Designing a helical minibinder for a DUF4157 domain-containing protein

This site poses two chemical problems at once. One end is crowded with positively charged arginines, while much of the rest is an oily stretch of leucines, valines and aromatic rings, and a single small binder has to lie across both. The target is a DUF4157 domain-containing protein from Chloroflexota, possibly just one domain of it. All structures and outcomes here come from computation, and none from experiment.

The target sequence: MRDLRTWQAESLANLLAGGPVCQHAARYIIRNSVEIGFARQSTAARWTLGGKIELSSAFYSLETDPASPASLGSIVHEATHLEQGAALALTVAGEVGGWRVEYEARRELGRPIGDPHWGAVYTTPEIPTRGDLRQARREMLRITSYRYLIWLLPLQPNLVTRGVEAVQTILWRKSRA

The starting design, a minibinder of 79 residues: MTEEEKIREELDEEMERFAYENGPLLLEYMINALFVELFGEKDPKGAKKARKRMKKASKKMDKRLKKQEKVLKEMEKRR

Predicted structure:
């Protein structure tokens, strides 16, 4: 059985051995000293304002294969949100970005997501209209177990999400000092 | 516009209104979380109060989410 540092190193090595999306996420995690860990929570993974990625202990553990496309896809998704910053990450537009990147990462890892609702979110235009974002939200809500998290998201960044990003910036600076 | 499209737009607008109305509560939660992180060791009494404010904000948000779920279900029944 691996310890956490070994598990993280092997997971990052598997991302680096992947395609461009997986490699970008791995390099971002390494460059920014992003910690990856496990915590009890309802979603498969989350990002924190302090710059951590937390995989759900309900789904993942040190016994999870560090090459597993599921855990690697979750890591890539949350790293994308850290890179977006909270202002974008806490919006429907930000979630579209996370879903698109995870979808592509799963393809790079040889285990594509077959769910048509994921595919529909993936095809959202890169410069989406409000209607495009509303449609992507509807697709997400059809398959997510965590509907209330989506309900709290504005479509696009606003003063509140930018305020949260200001908090995030302070916490990241503190954690690095 | 069809009746289904109207209901869909009403649901979209209701969700967006809900997100807008709950934004300040989320920000209150996050500001108190920041206080705990920055000053929790230096001011344990202040941190306890901040955690109480976080808990109150979370409970209020949960109540609003449960109410919103009922509203959305009622609007979906109209199709």

The binder's first helix runs from the target's Arg130, Arg134, Arg137 and Arg138, past Trp151 and Leu152, to a helix bearing Val164, Val167 and Leu171. Its second helix lies against Tyr148, Trp151 and Leu152. Every substitution is in the binder, and each design is compared with the baseline, the best design so far.

Does F18N make this binder stickier to the target? Yes, it is predicted to be far stickier. Phe18, in the first helix, packs against the target's Trp151 and Leu152, whereas the smaller, polar Asn18 only grazes Trp151. Lost contact does not by itself explain a gain, but the ring may be too bulky to let the helix settle. This design becomes the baseline.

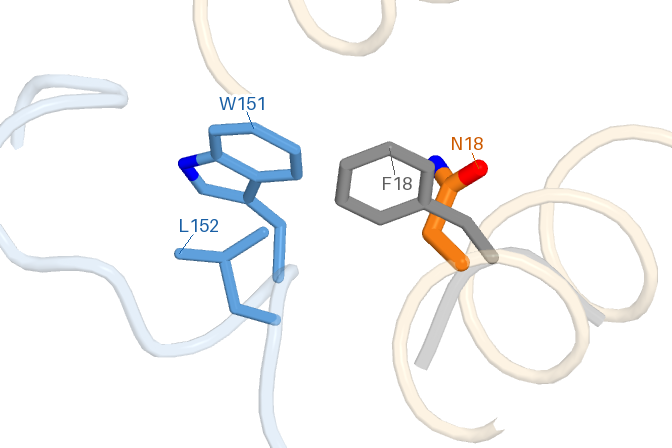
F18N beside the target's Trp151 and Leu152, with the old side chain in gray, the new one in orange and target residues in blue. Dashes in these pictures mark polar contacts in a single prediction; a bond that most other predictions lack is treated as absent in the text.

What is the effect of L34N+K42R+L65A on binding? Positive, by prediction. The binder shifts its pose. Leu34 lay on the target's Val167, Ile170 and Leu171, while Asn34 sits between Leu49 and Leu171. Lys42 had no steady partner, but Arg42 rests on the target's Ser175 and hydrogen bonds to its backbone, a good use of a guanidinium group. In the second helix, Ala65 gives up the leucine's contact with Leu152 and just brushes Trp151. The credit cannot be divided, and all three substitutions are carried forward.

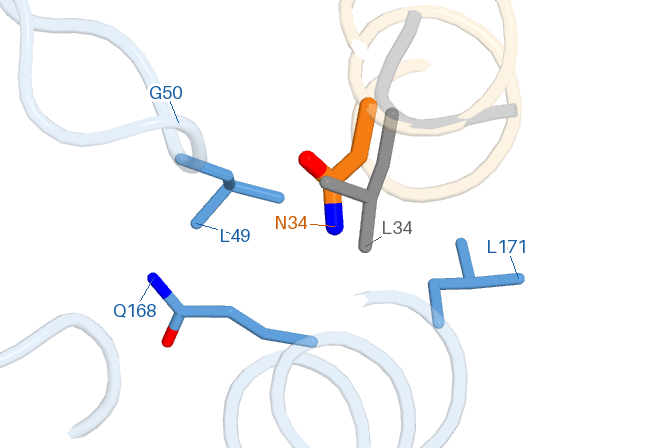
L34N near the target's Leu49, Gly50, Gln168 and Leu171, with the old binder laid onto the new pose.

What is the verdict on E3K+I31V: a help, a hindrance or neither? A help to modelled binding. Position 3 has no steady contact with the target as either glutamate or lysine, and Val31, one carbon smaller than isoleucine, keeps the same partner, the target's Val167. The contacts offer no clear explanation. Both substitutions join the baseline.

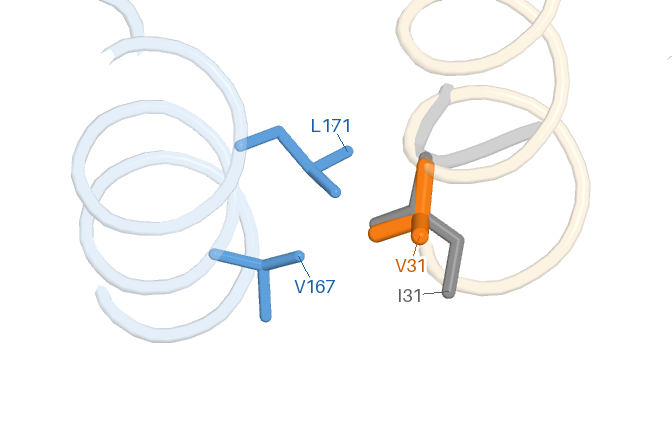
I31V beside the target's Val167 and Leu171.

Is N34F+L38A a good idea or a bad one for binding? A bad one, as predicted affinity drops sharply. Phe34 keeps the target's Leu49 and Leu171 and adds Gly50 and Trp172. Ala38, though, loses the leucine's packing on Leu171 and hardly reaches Ser175, and the binder's Phe35 also leaves Leu171. A ring added in one place apparently does not make up for the packing lost nearby. The baseline stays.

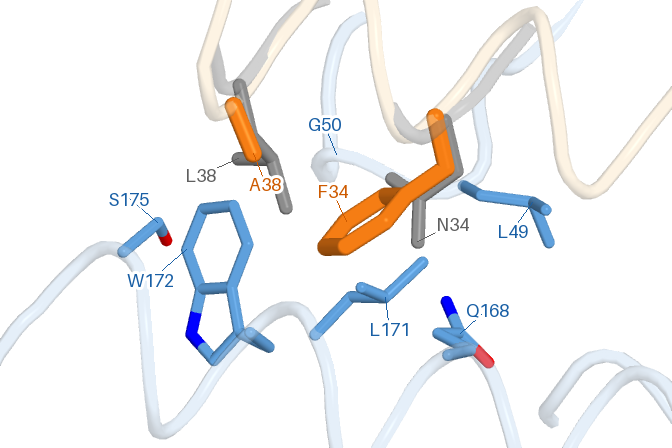
N34F+L38A among the target's Leu49, Gly50, Leu171, Trp172 and Ser175.

True or false: F39V+M61F would cost the binder some of its binding? True, and the predicted loss is large. In the baseline, Phe39 covers the target's Leu171, Lys174 and Ser175, and Met61 in the second helix leans on Leu152. The variant cannot be placed with confidence. Valine may be too short for the first job, or phenylalanine too rigid for the second, and both are dropped.

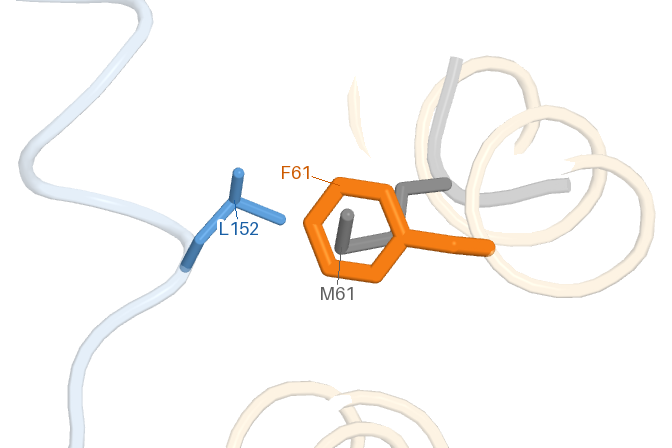
M61F beside the target's Leu152.

Does D12G make the binder stickier? No, it is expected to be much less sticky. Asp12 forms salt bridges with the target's Arg137 and Arg138 and packs against Arg134. With glycine there, no reliable binding arrangement emerges. Glycine removes the negative charge and also tends to loosen a helix, and both effects probably matter. Asp12 stays.

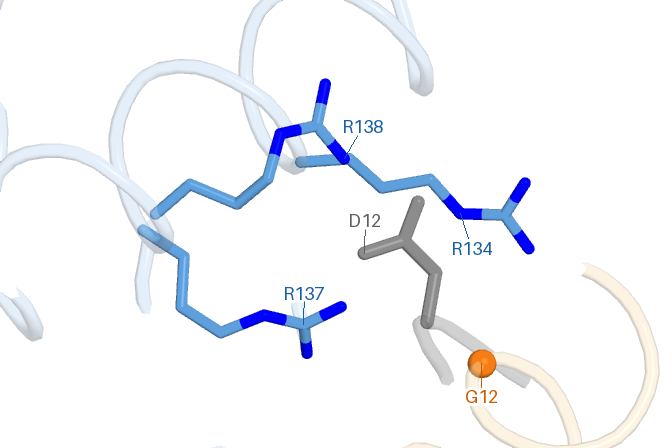
D12G by the target's Arg134, Arg137 and Arg138, with the variant laid onto the earlier pose.

What does L38A alone do for binding? Its computed effect is negative, and strongly so. Leu38 packs on the target's Leu171 and Ser175, whereas Ala38 meets Trp172 in a shifted pose. New contacts appear, including a hydrogen bond from the binder's Asn22 to the backbone of Leu152, but leucine's reach seems to be needed to seat this end of the helix. This substitution could account for the earlier loss with N34F+L38A, so Phe34 remains unjudged. Leu38 is retained.

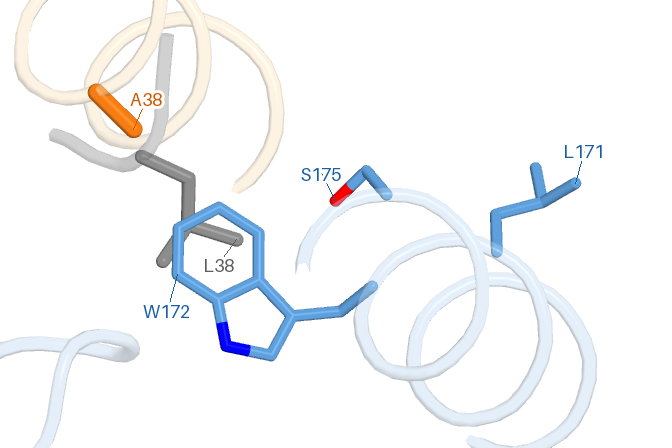
L38A near the target's Leu171, Trp172 and Ser175.

Is E13D+F39M+E69D a help, a hindrance or neither? A major hindrance to predicted binding. Glu13 only skims the target's Arg134, and Asp13 gains a salt bridge with it. However, Met39 holds none of the phenylalanine's contacts with Leu171, Lys174 and Ser175, and the shorter Asp69 lets go of Trp151. The new charge pair evidently does not offset the other changes, and none of the three is kept.

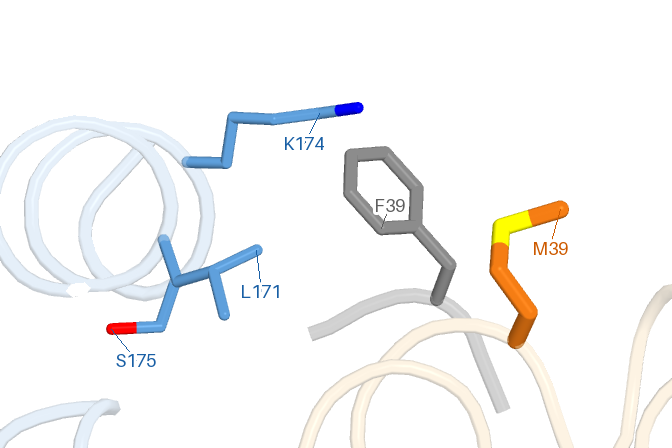
F39M near the target's Leu171, Lys174 and Ser175.

How about D12Y+E16D: good idea or bad? Bad, with a steep fall in modelled affinity. Tyr12 still packs on the target's Arg134 and hydrogen bonds to Arg138, but the aspartate's salt bridges are gone. Asp16 pairs with Arg134 and Arg137 yet no longer with Arg130, as the longer glutamate did. The pose shifts, and the binder's Glu9 picks up Arg134. The arginine cluster seems to prefer the original charges and lengths, which remain in the baseline.

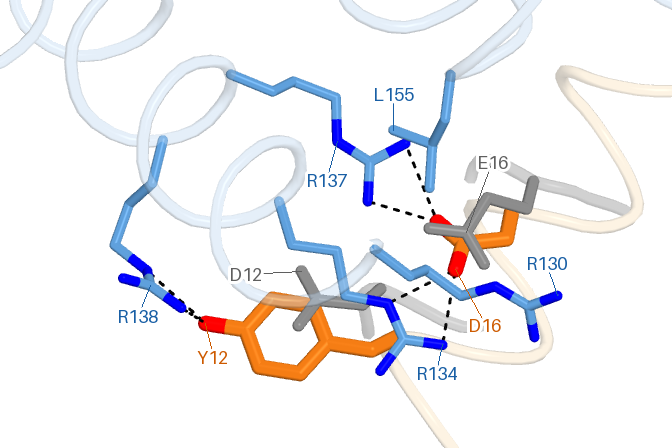
D12Y+E16D facing the target's Arg130, Arg134, Arg137, Arg138 and Leu155.

True or false: M30Q+A65L would weaken binding? True, a great deal of it is predicted to go. Met30 nestles among the target's Leu49, Leu90 and Val164, and Ala65 by now rests on Tyr148. The variant finds no convincing fit. Glutamine would put a polar amide in an oily spot, and leucine may crowd the present pose, although the starting design accommodated it. Neither is adopted.

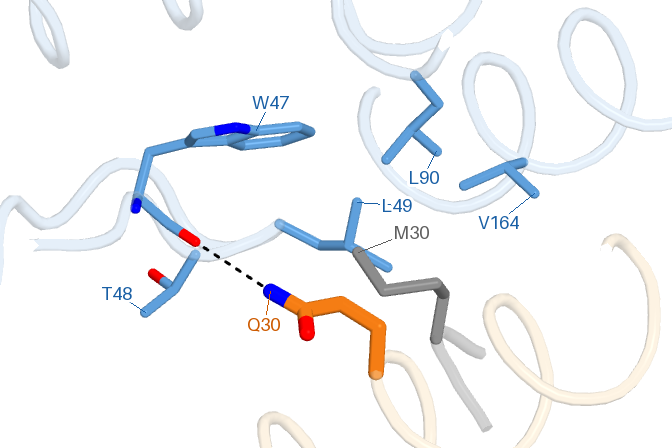
M30Q among the target's Trp47, Thr48, Leu49, Leu90 and Val164.

Does E16W+G23W+D62L make the binder stickier? No, far less sticky, going by the prediction. Glu16 forms salt bridges with the target's Arg130, Arg134 and Arg137, while Gly23 and Asp62 lie at the fringes of Val160 and Tyr148, respectively. Where the variant would sit is unclear. Losing the charge at 16 and adding two bulky indole rings are both plausible causes. The baseline is unchanged.

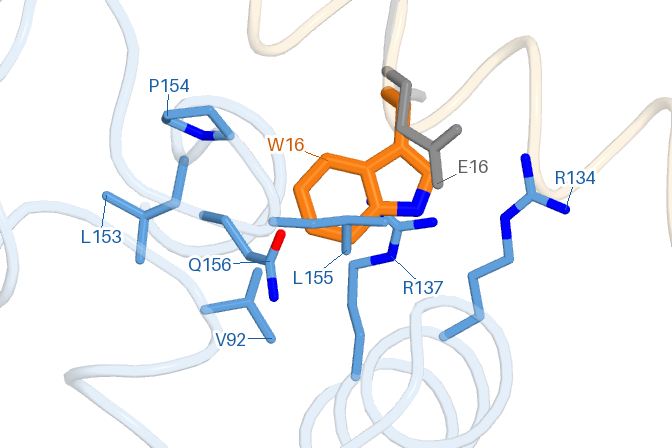
E16W near the target's Arg134, Arg137, Pro154 and Leu155, with the variant laid onto the earlier pose.

What is the effect of E69Q? Negative, by a wide computed margin. Gln69, in the second helix, keeps the glutamate's contact with the target's Trp151 and adds Tyr146, and the binder's Glu76 gains a salt bridge with Arg142. Farther off, the binder's Val31 and Phe35 lose Val167 and Leu171, and its Glu37 loses a hydrogen bond to Thr48. The local contacts do not explain the drop, though removing the charge may reseat the binder at the far end's expense. Glu69 stays.

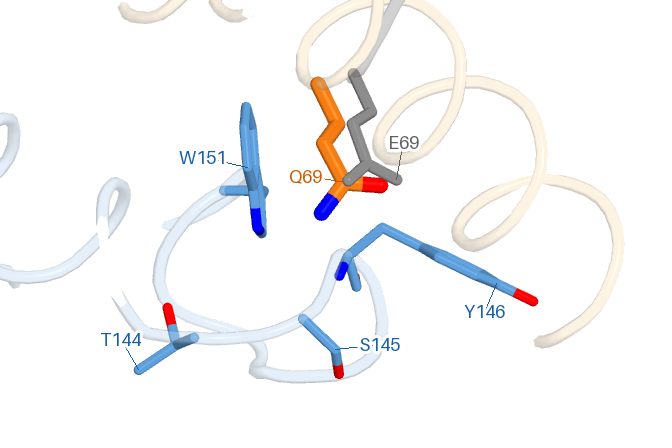
E69Q near the target's Thr144, Ser145, Tyr146 and Trp151, with the old binder laid onto the new pose.

And the verdict on A19F: help, hindrance or neither? A severe hindrance to expected binding. Ala19 lightly touches the target's Trp151, Leu152, Leu153 and Pro154, where a helix gives way to a loop. With phenylalanine, no trustworthy complex is modelled. Light contact on several sides probably signals a snug space, too small for a ring. Ala19 is kept.

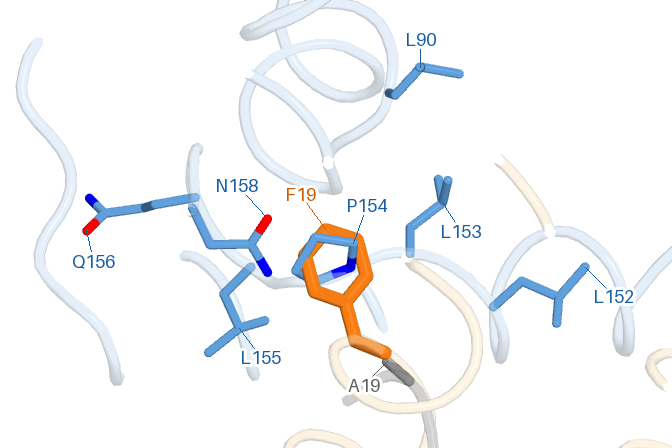
A19F against the target's Leu152, Leu153, Pro154 and Leu155, with the variant laid onto the earlier pose.

Would E16I+L27Y+A65L be a good idea for binding? No, predicted affinity falls a long way. Isoleucine cannot replace Glu16's salt bridges to the target's arginines. Tyrosine and leucine add bulk where Leu27 meets the target's Val164 and Ala65 meets Tyr148. The variant has no dependable placement, so the blame cannot be narrowed, and the set is discarded.

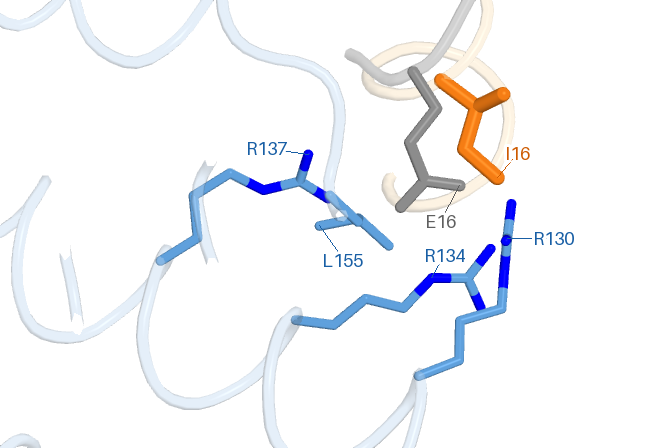
E16I facing the target's Arg130, Arg134, Arg137 and Leu155, with the variant laid onto the earlier pose.

True or false: F39M alone would cost some binding? True, the computed cost is heavy. Phe39 packs on the target's Leu171, Lys174 and Ser175, but Met39 makes no lasting contact, and the binder's nearby Arg42 stops packing on Ser175. Being hydrophobic is apparently not enough here. A broad, flat ring seems to be needed, which also fits the earlier designs with valine or methionine at this position. Phe39 remains.

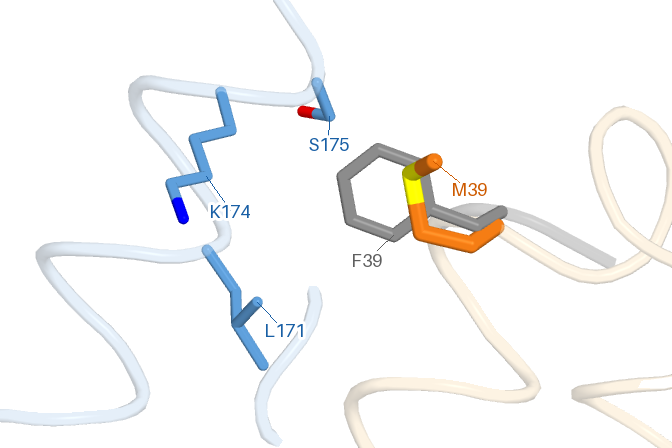
F39M beside the target's Leu171, Lys174 and Ser175.

Does D12Y+A19L+A65L make the binder stickier? No, it is modelled as much less sticky. Tyr12 removes the charge that pairs with the target's Arg137 and Arg138, while leucines replace the small alanines by Pro154 and Tyr148. No clear binding mode results. Lost charge and crowding would both agree with earlier designs, but their shares are unknown. The baseline stands.

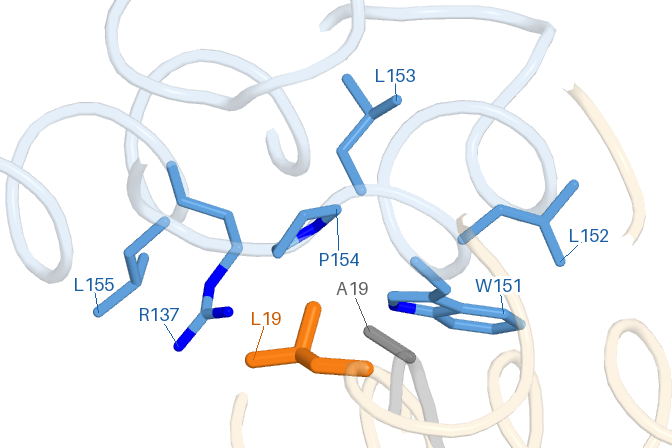
A19L near the target's Trp151, Leu152, Leu153 and Pro154, with the variant laid onto the earlier pose.

What is the effect of E13W+N34V+R42N? Negative, and predicted to be strongly so. Glu13 lies at the edge of the target's Arg134, Asn34 sits between Leu49 and Leu171, and Arg42 bonds to the backbone of Ser175. The variant's position is too uncertain to read new contacts from. Asn42 may be too short to make that bond, and β-branched Val34 suits a helix poorly. None is carried forward.

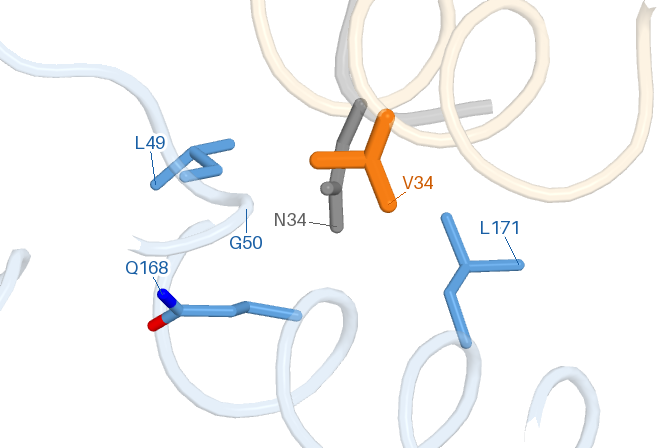
N34V among the target's Leu49, Gly50, Gln168 and Leu171, with the variant laid onto the earlier pose.

Is E13K+N34E a help, a hindrance or neither? A serious hindrance to computed binding. In place of Glu13, lysine brings a positive charge near the target's Arg134, and in place of neutral Asn34, glutamate brings a negative one between Leu49 and Leu171. The variant does not dock convincingly. Repulsion, the cost of burying a charge, or both could be responsible. The baseline is kept.

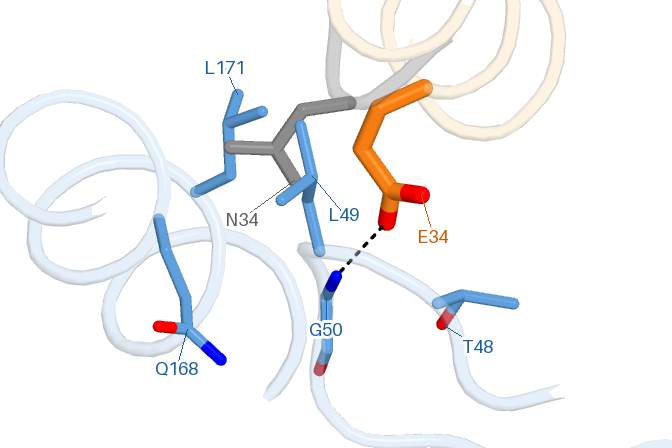
N34E among the target's Thr48, Leu49, Gly50, Gln168 and Leu171.

The best design overall carries E3K+F18N+I31V+L34N+K42R+L65A. It is predicted to bind far better than the starting design, and its interface is modelled with confidence.

Its sequence: MTKEEKIREELDEEMERNAYENGPLLLEYMVNANFVELFGERDPKGAKKARKRMKKASKKMDKRAKKQEKVLKEMEKRR

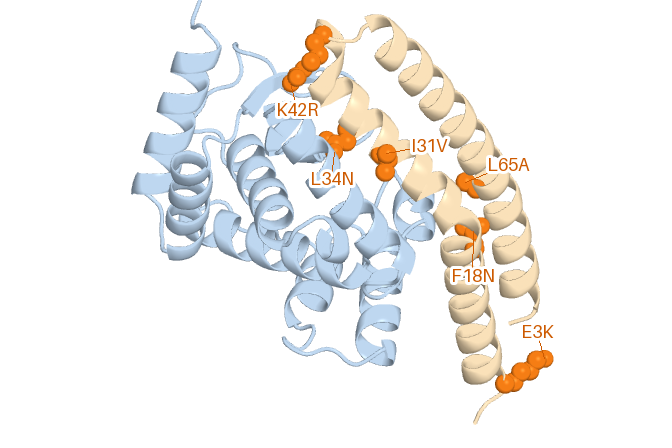
The whole final complex, with the target in pale blue, the binder in pale orange and the side chains that differ from the start as orange spheres.

So what does this target want from a binder? At the arginine cluster, the predictions favor acidic side chains, Asp12 and Glu16, with Met15 packing alongside on the target's Arg137, Leu141 and Trp151. Around the target's Trp151 and Leu152 they favor modest size in the first helix, with Asn18 and Ala19 preferred to phenylalanines, and Glu69 from the second helix preferred even to glutamine.

Along the oily stretch, the favored design lays Leu27, Met30 and Val31 against the target's Leu49, Leu90, Val164 and Val167. Near the target's Leu171 and Ser175, the predictions call for a full leucine at 38 and a phenylalanine ring at 39. They also favor Asn34, Arg42 and Ala65, though these are only tested alongside other substitutions.

The predictions argue against removing the acids that face the arginines, putting bulk at 18 or 19, and trimming 38 or 39. They also caution against judging by added contacts, since several designs gain some and still lose predicted affinity.